User: How can a nanobody grip a site where exposed aromatic rings sit among charged side chains? It has to cover the rings without leaving the charges stranded. My target is a Rieske 2Fe-2S domain-containing protein from Candidatus Methanomethylicaceae.

Target: MPEVKVAKVSEIPPGTKKSIKASKTRVLVSNVDGKFYATQSVCSHLNNPLFTGRLQGNTIWCDMHWAAFNVANGEVVKLPEGYSLDKIPPLKTYQIRVEGEDIIVEVPE

Starting nanobody: QVQLVESGGGLVQAGGSLRLSCAASGRDISGLSFGWFRQAPGKERDIVAAISRKLGSPYYADSVKGRFTISRDNAKNTVYLQMNSLKPEDTAVYYCNAWGGDEETGIYIDSWGQGTQVTVSS

Co-folded model of the target and the binder:
Amino acid sequence: MPEVKVAKVSEIPPGTKKSIKASKTRVLVSNVDGKFYATQSVCSHLNNPLFTGRLQGNTIWCDMHWAAFNVANGEVVKLPEGYSLDKIPPLKTYQIRVEGEDIIVEVPE
Amino acid sequence: QVQLVESGGGLVQAGGSLRLSCAASGRDISGLSFGWFRQAPGKERDIVAAISRKLGSPYYADSVKGRFTISRDNAKNTVYLQMNSLKPEDTAVYYCNAWGGDEETGIYIDSWGQGTQVTVSS
């Protein structure tokens, strides 16, 4: 699995997120109280970019239909009214670590 | 940059109504999403309602659904929260929050107002 340096730690302060193209995969990197998580960059419902949503604690809210996900494990925290889990699957997550000042993510190719 | 100023809070009896306003300045609000949040003493700031920059597909917390309505008036650069059938448990400081992002530029806006107190007496 290729490892890609996606950003420096200083580029993503606590409580913020960044959408980054790592090789051929776009990932959303979120800093939750100094801990970094990597997920797919789009909402699992209709591919709305999660970057345009709101990160609150470890929860990322999609601002199209208000689905919400835990960035640490990709699990659905909130379903929009009238939707079921089979239409809003968990977010894909990626392995992420910090080496010195560098944030490194494992992504395909 | 965007600056937000809330108004319309106050003291009201249970069953009453209030309309909160969030006046924005510094930029046109048509590209931003908005939320109303509330914080009671000793509690965390919780989302109450949100309105998307996209289709008018508002979100409401279960505790306010059917009683509160969020709306926006882009011509007045203002977002509103109509609060009906108020209960003592709605007592809190209400904050307006604006956010928006552009993946291509990496620019992300996240701005808060100062808050306005709502007190609902029984």

Model: It needs shape and polarity to match together. Every structure and change in binding here is computed, not measured. Numbering is sequential along each chain, not an antibody scheme. Each candidate is compared with the template, the best design so far, and substitutions are always in the binder.

User: Ser33 in CDR1 hydrogen-bonds to target Asp63, and Lys54 in CDR2 to target Asn48. After S33N and K54I, is binding more or less avid?

Model: More avid, the prediction says, so this becomes the template. Asn33 keeps the bond and sits against Asp63, while Ile54 meets target Met64. Binder Arg53 takes over Asn48, though binder Trp99 loses a backbone bond to target Thr52. The new nonpolar contact may help, but neither substitution is tested alone.

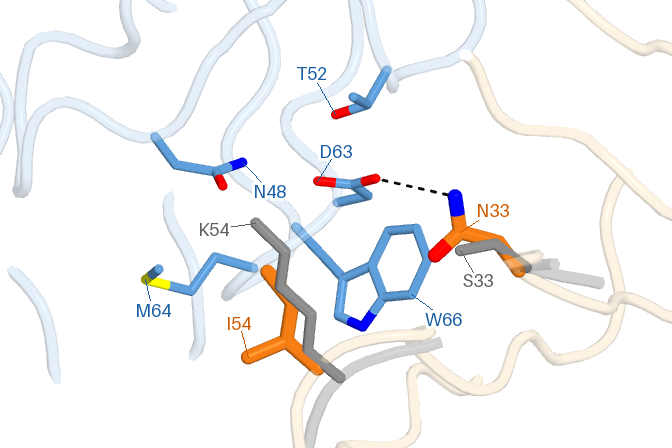
S33N and K54I near target Asn48, Asp63 and Met64, with old side chains gray, new ones orange and the target blue. In every panel, a dashed line is a polar contact in that particular model; the text counts only contacts that most of the models share.

User: Phe34 in CDR1 has no lasting contact, and Trp99 in CDR3 lies against target Gly53, Arg54 and Trp66. Would you expect F34Y with W99F to help?

Model: Yes, it is predicted to help, and both enter the template. Phe99 keeps those partners, and Tyr34 stays off the target. Binder Asn33 gains a bond to the target's Thr52 backbone, and binder Trp112 reaches target Arg54, although the bond to Asn48 goes. Perhaps the smaller ring lets its neighbors settle closer.

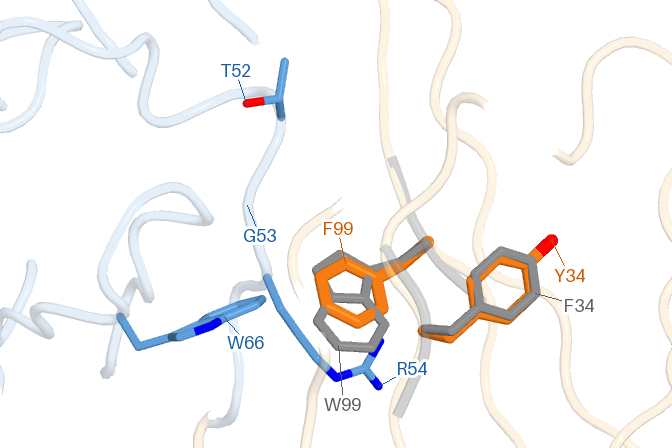
W99F and F34Y, with target Gly53, Arg54 and Trp66.

User: In CDR2, Ser57 bonds through its backbone to target Trp66, which Pro58 grazes. Is the S57T, P58T candidate going to bind worse?

Model: No, about equally in the model, so the template stays. Thr57 keeps that bond and adds one to the target's Met64 backbone, perhaps merely replacing a bond to water.

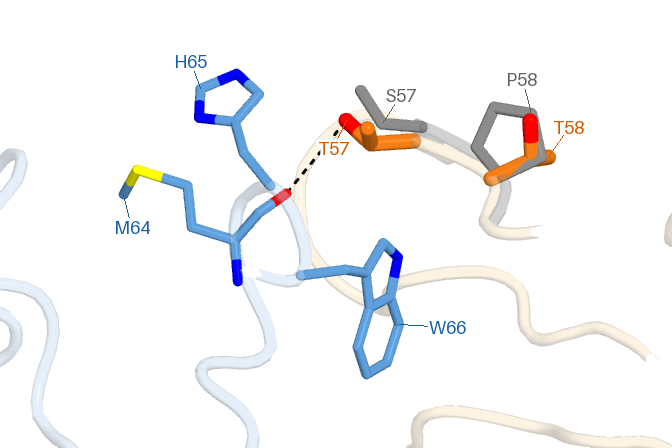
S57T and P58T beside target Met64, His65 and Trp66.

User: In CDR3, Glu103 bonds to target Ser19 and touches Pro49 and Phe51. Tyr108 covers target Phe51, Thr52 and Gly53, bonding to the Gly53 backbone. Would E103S with Y108F bind weaker or stronger?

Model: Weaker, as computed. Ser103 reaches only Phe51, while Phe108 keeps the ring contacts without the bond. Serine is probably too short to replace glutamate.

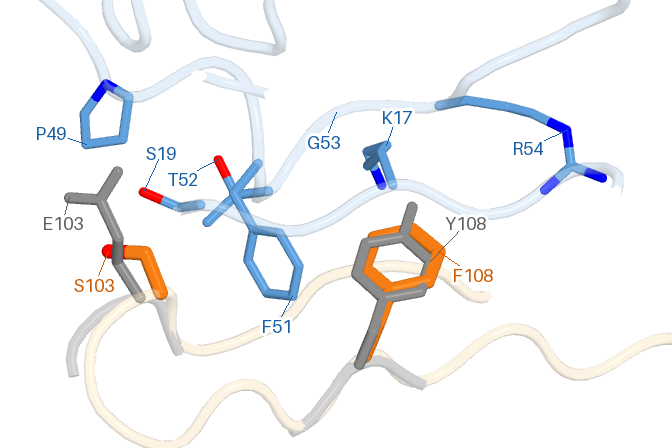
E103S and Y108F with target Ser19, Pro49, Phe51 and Gly53.

User: Ile51 in CDR2 brushes target Trp66, and Gly101 in CDR3 brushes target Phe51 and Thr52. With I51Q and G101Y, is binding tightened or loosened?

Model: Greatly loosened, by the model's account. No reliable pose emerges, so contacts cannot explain it.

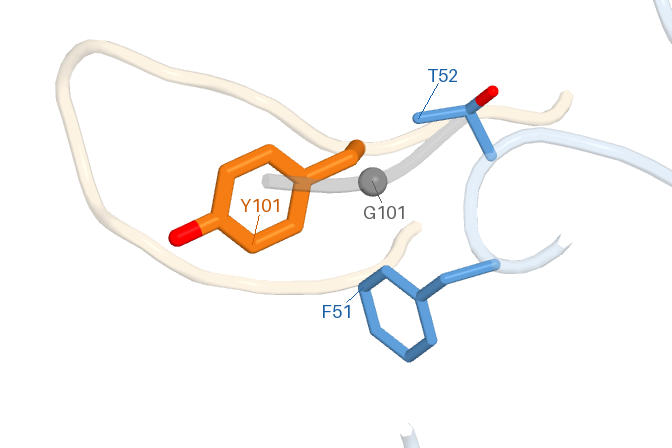
G101Y near target Phe51 and Thr52.

User: Pro58 skims target Trp66, and Asp102 in CDR3 skims target Phe51. Were the binder to carry P58E and D102Y, how would it fare?

Model: It is predicted to be on par with the template, which stays. Both new side chains remain peripheral, probably explaining the tolerance.

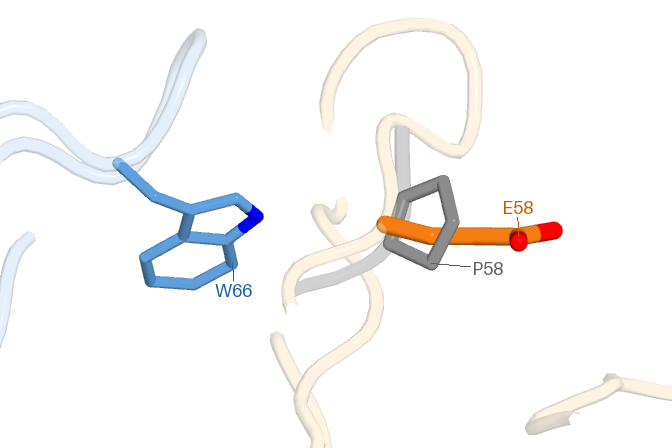
P58E beside target Trp66.

User: Binder Ser52 in CDR2 bonds to the target's Asp63 backbone and touches Trp66, while Tyr108 covers target Phe51 to Gly53. After S52Y and Y108W, is binding more or less avid?

Model: Far less avid in the prediction, with no trustworthy pose. Both substitutions add bulk where contact is already close, so crowding is plausible.

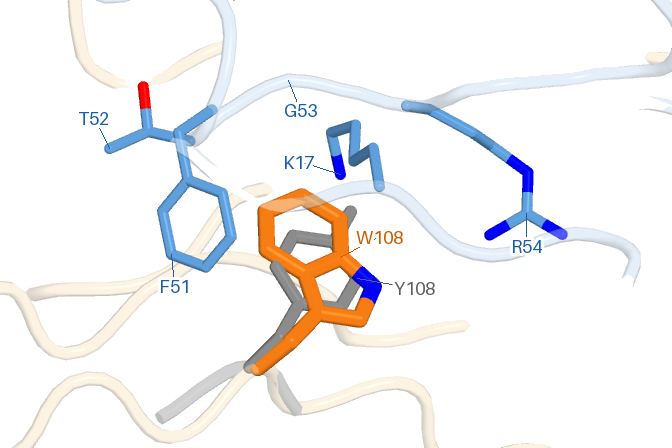
Y108W laid onto the template's pose, near target Phe51, Thr52 and Gly53.

User: Gly100 in CDR3 grazes target Thr52, and Tyr108 bonds to the target's Gly53 backbone. Should G100N with Y108F help engagement?

Model: No, predicted engagement is about unchanged, and neither is kept. Asn100 only brushes target Thr52 and Asp63, and Phe108 retains just Gly53. The hydroxyl looks dispensable here, which points toward E103S in the earlier loss.

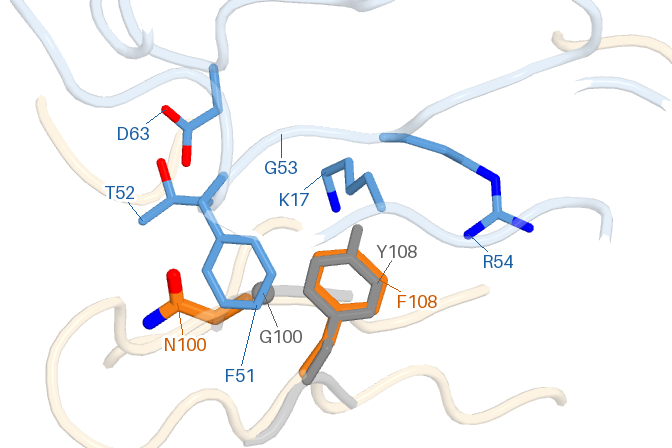
G100N and Y108F with target Thr52, Gly53 and Asp63.

User: Is G101E with Y108F going to bind worse, given Gly101's light touch on target Phe51 and Thr52, and Tyr108's closer one?

Model: Yes, much worse, as modelled. Phe108 keeps its ring contacts and Glu101 meets Phe51, but binder Glu103 loses target Ser19 and Phe51. Since Y108F was tolerated alongside G100N, replacing the glycine is the likelier cause.

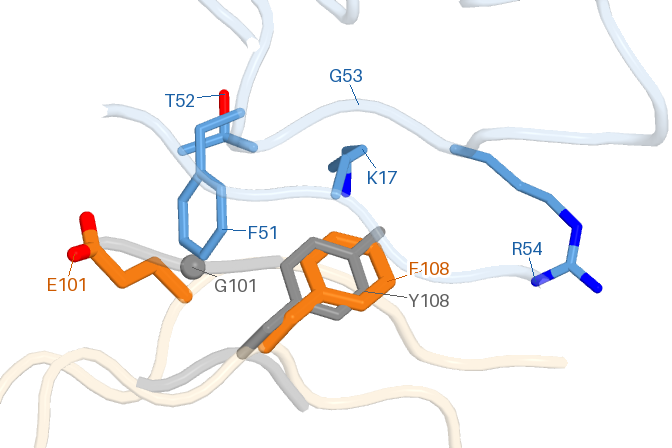
G101E and Y108F near target Phe51, Thr52 and Gly53.

User: Ile54 rests on target Met64, and Gly101 sits lightly by target Phe51. Would I54L with G101N bind weaker or stronger?

Model: Much weaker, the model suggests. Leu54 still meets Met64 and Asn101 contacts Phe51, but binder Glu103 again leaves target Ser19.

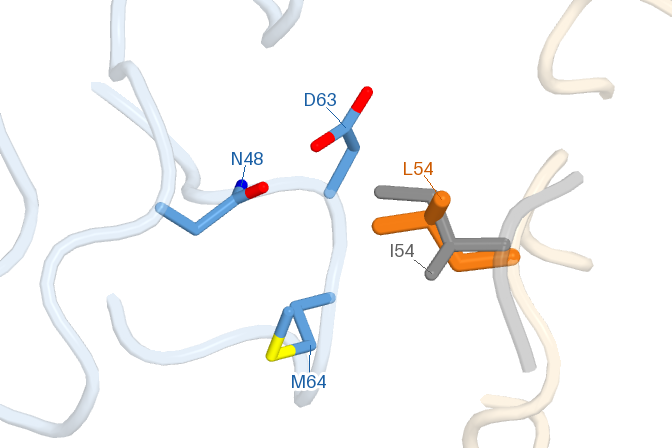
I54L near target Asn48, Asp63 and Met64.

User: Gly101 and Ile107, both in CDR3, skim target Phe51. Do G101Y and I107T tighten or loosen binding?

Model: They are predicted to loosen it sharply. Tyr101 lies against Phe51, Thr107 makes no lasting contact, and binder Glu103 loses target Ser19 and Phe51. Acidic, neutral and aromatic replacements all accompany this shift, suggesting the loop needs glycine's small size or flexibility.

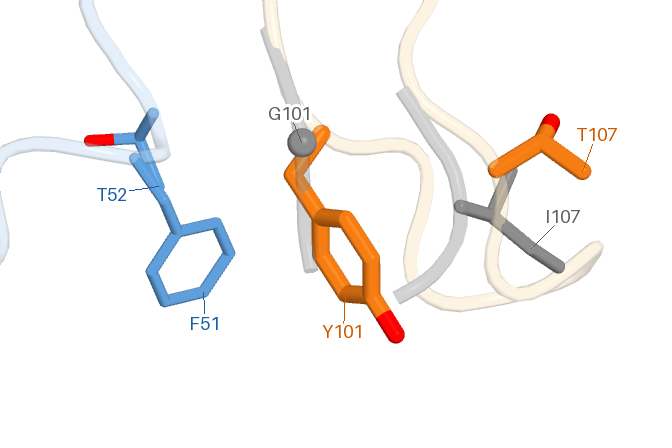
G101Y and I107T near target Phe51 and Thr52.

User: Ser57 bonds to target Trp66, and Phe99 touches target Gly53, Arg54 and Trp66. How would S57D with F99L fare?

Model: Far worse than the template, by prediction. Asp57 loses contact, and Leu99 trades Gly53 for target Asp63. Binder Asn33 and Phe37 also lose contacts, despite a new salt bridge from binder Glu104 to target Arg26. A flat ring may fit this center better, though Asp57 could share the blame.

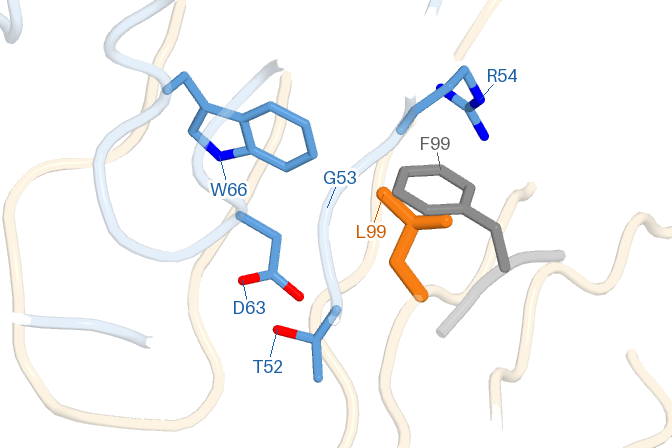
F99L among target Gly53, Arg54, Asp63 and Trp66.

User: Asp102 grazes target Phe51, while Glu103 holds target Ser19, Pro49 and Phe51. After D102M and E103Y, is binding more or less avid?

Model: Less avid, as computed. Met102 stays peripheral and Tyr103 finds no stable partner. As with serine, losing glutamate's bond and fit probably matters.

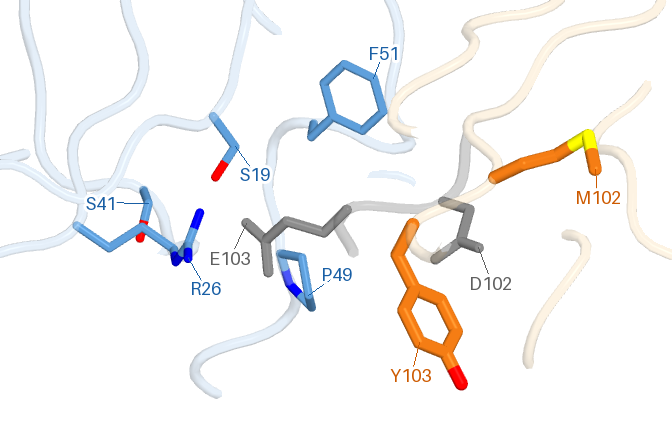
E103Y and D102M with target Ser19, Pro49 and Phe51.

User: Binder Ser52 touches target Asp63 and Trp66, and Tyr108 spans target Phe51 to Gly53. Would you expect S52R with Y108V to help?

Model: No, it is predicted to hinder engagement severely. Arg52 keeps the Asp63 backbone bond and adds target Met64, but Val108 reaches only Phe51, and binder Asn33 leaves Trp66. Crowding at 52 or the missing ring at 108 could be responsible.

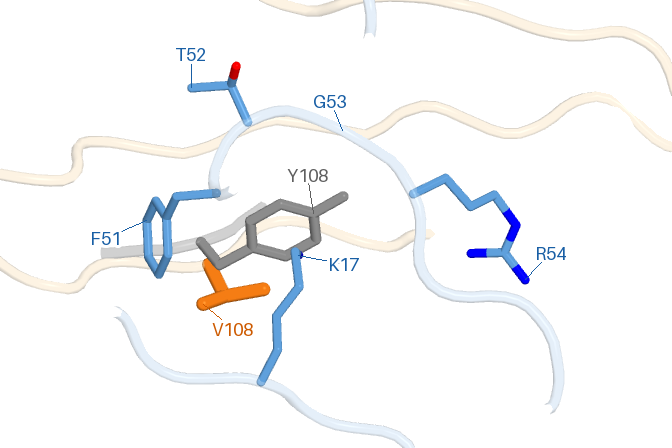
Y108V with target Phe51, Thr52 and Gly53.

User: Ile54 touches target Met64, and Asp110 in CDR3 forms a salt bridge with target Arg54. Is I54V with D110N going to bind worse?

Model: Yes, far worse in the model. Val54 keeps Met64, and Asn110 offers Arg54 only a neutral hydrogen bond. The lost charge pairing is the likelier cause, though it is not isolated.

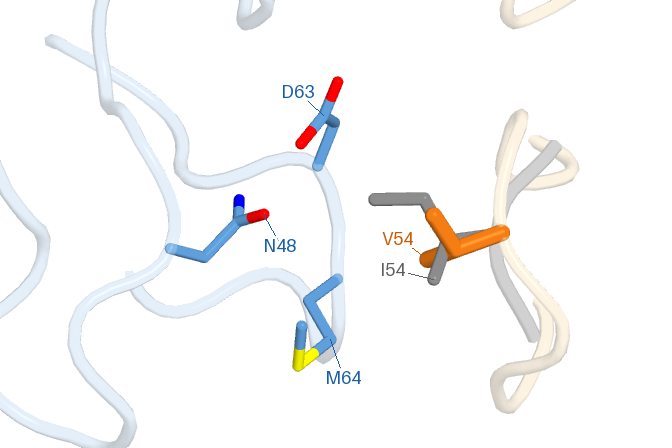
I54V near target Asn48, Asp63 and Met64.

User: Asn33 bonds to target Thr52 and Asp63, and Tyr108 to target Gly53. Would N33D with Y108R bind weaker or stronger?

Model: Much weaker by prediction, with no dependable pose. Repulsion is plausible, since Asp33 would face target Asp63, and Arg108 would lie near target Lys17 and Arg54.

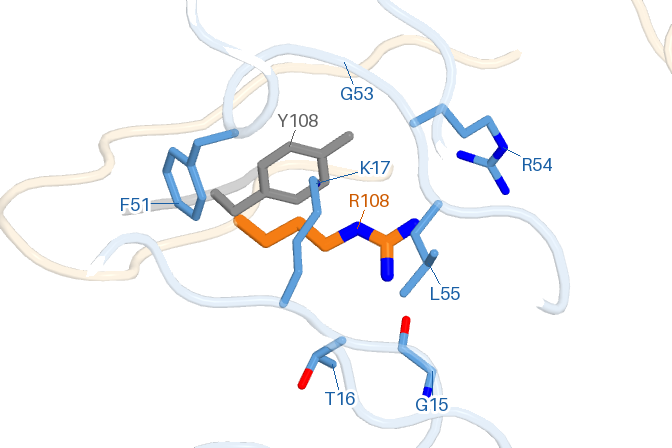
Y108R laid onto the template's pose, near target Lys17, Phe51 and Arg54.

User: Ser57 bonds to target Trp66, and Tyr108 covers target Phe51 to Gly53. With S57R and Y108H, is binding tightened or loosened?

Model: Loosened, the prediction indicates. Arg57 keeps its bond and reaches target His65 and the Glu81 backbone, but His108 only skims target Lys17 and Phe51. The smaller, more polar ring may cover this patch poorly.

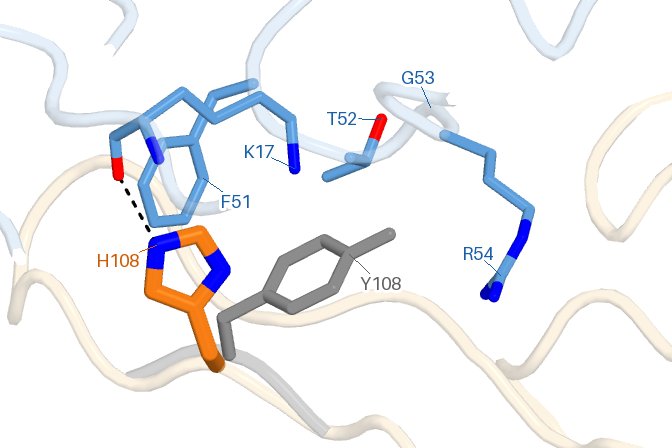
Y108H near target Lys17, Phe51 and Gly53.

User: Which design comes out best, and what does this target want?

Model: The best carries S33N, F34Y, K54I and W99F. It is predicted to bind far better than the start, with a confidently modelled interface.

Final design: QVQLVESGGGLVQAGGSLRLSCAASGRDISGLNYGWFRQAPGKERDIVAAISRILGSPYYADSVKGRFTISRDNAKNTVYLQMNSLKPEDTAVYYCNAFGGDEETGIYIDSWGQGTQVTVSS

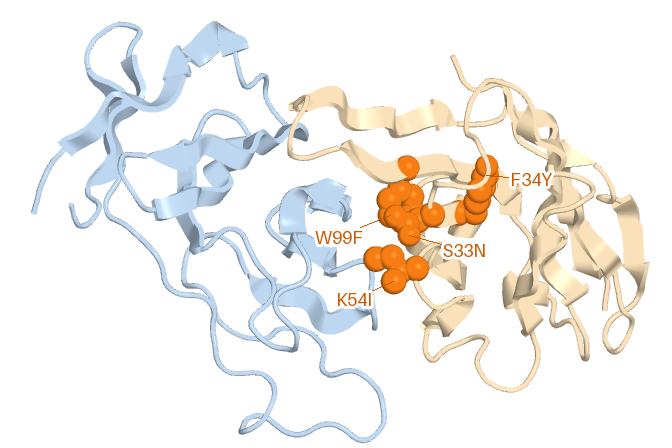
The final complex, with the target pale blue, the binder pale orange and substituted side chains as orange spheres.

The predictions favor a compact aromatic center with matched polar partners, though paired substitutions leave individual credit uncertain. On the binder, that means Phe99 against target Arg54 and Trp66, Tyr59 against target Trp61 and Trp66, and tyrosine or perhaps phenylalanine at 108 by target Gly53. Around them, they favor neutral Asn33 and small Ser52 at target Asp63, nonpolar Ile54 at target Met64, Glu103 at target Ser19, and negative Asp110 at target Arg54.

Binder positions 58, 100 and 102 appear tolerant. The predictions argue against any side chain at 101, bulk at 52, an acid at 33, and giving up the ring at 99 or 108 or the acid at 103 or 110.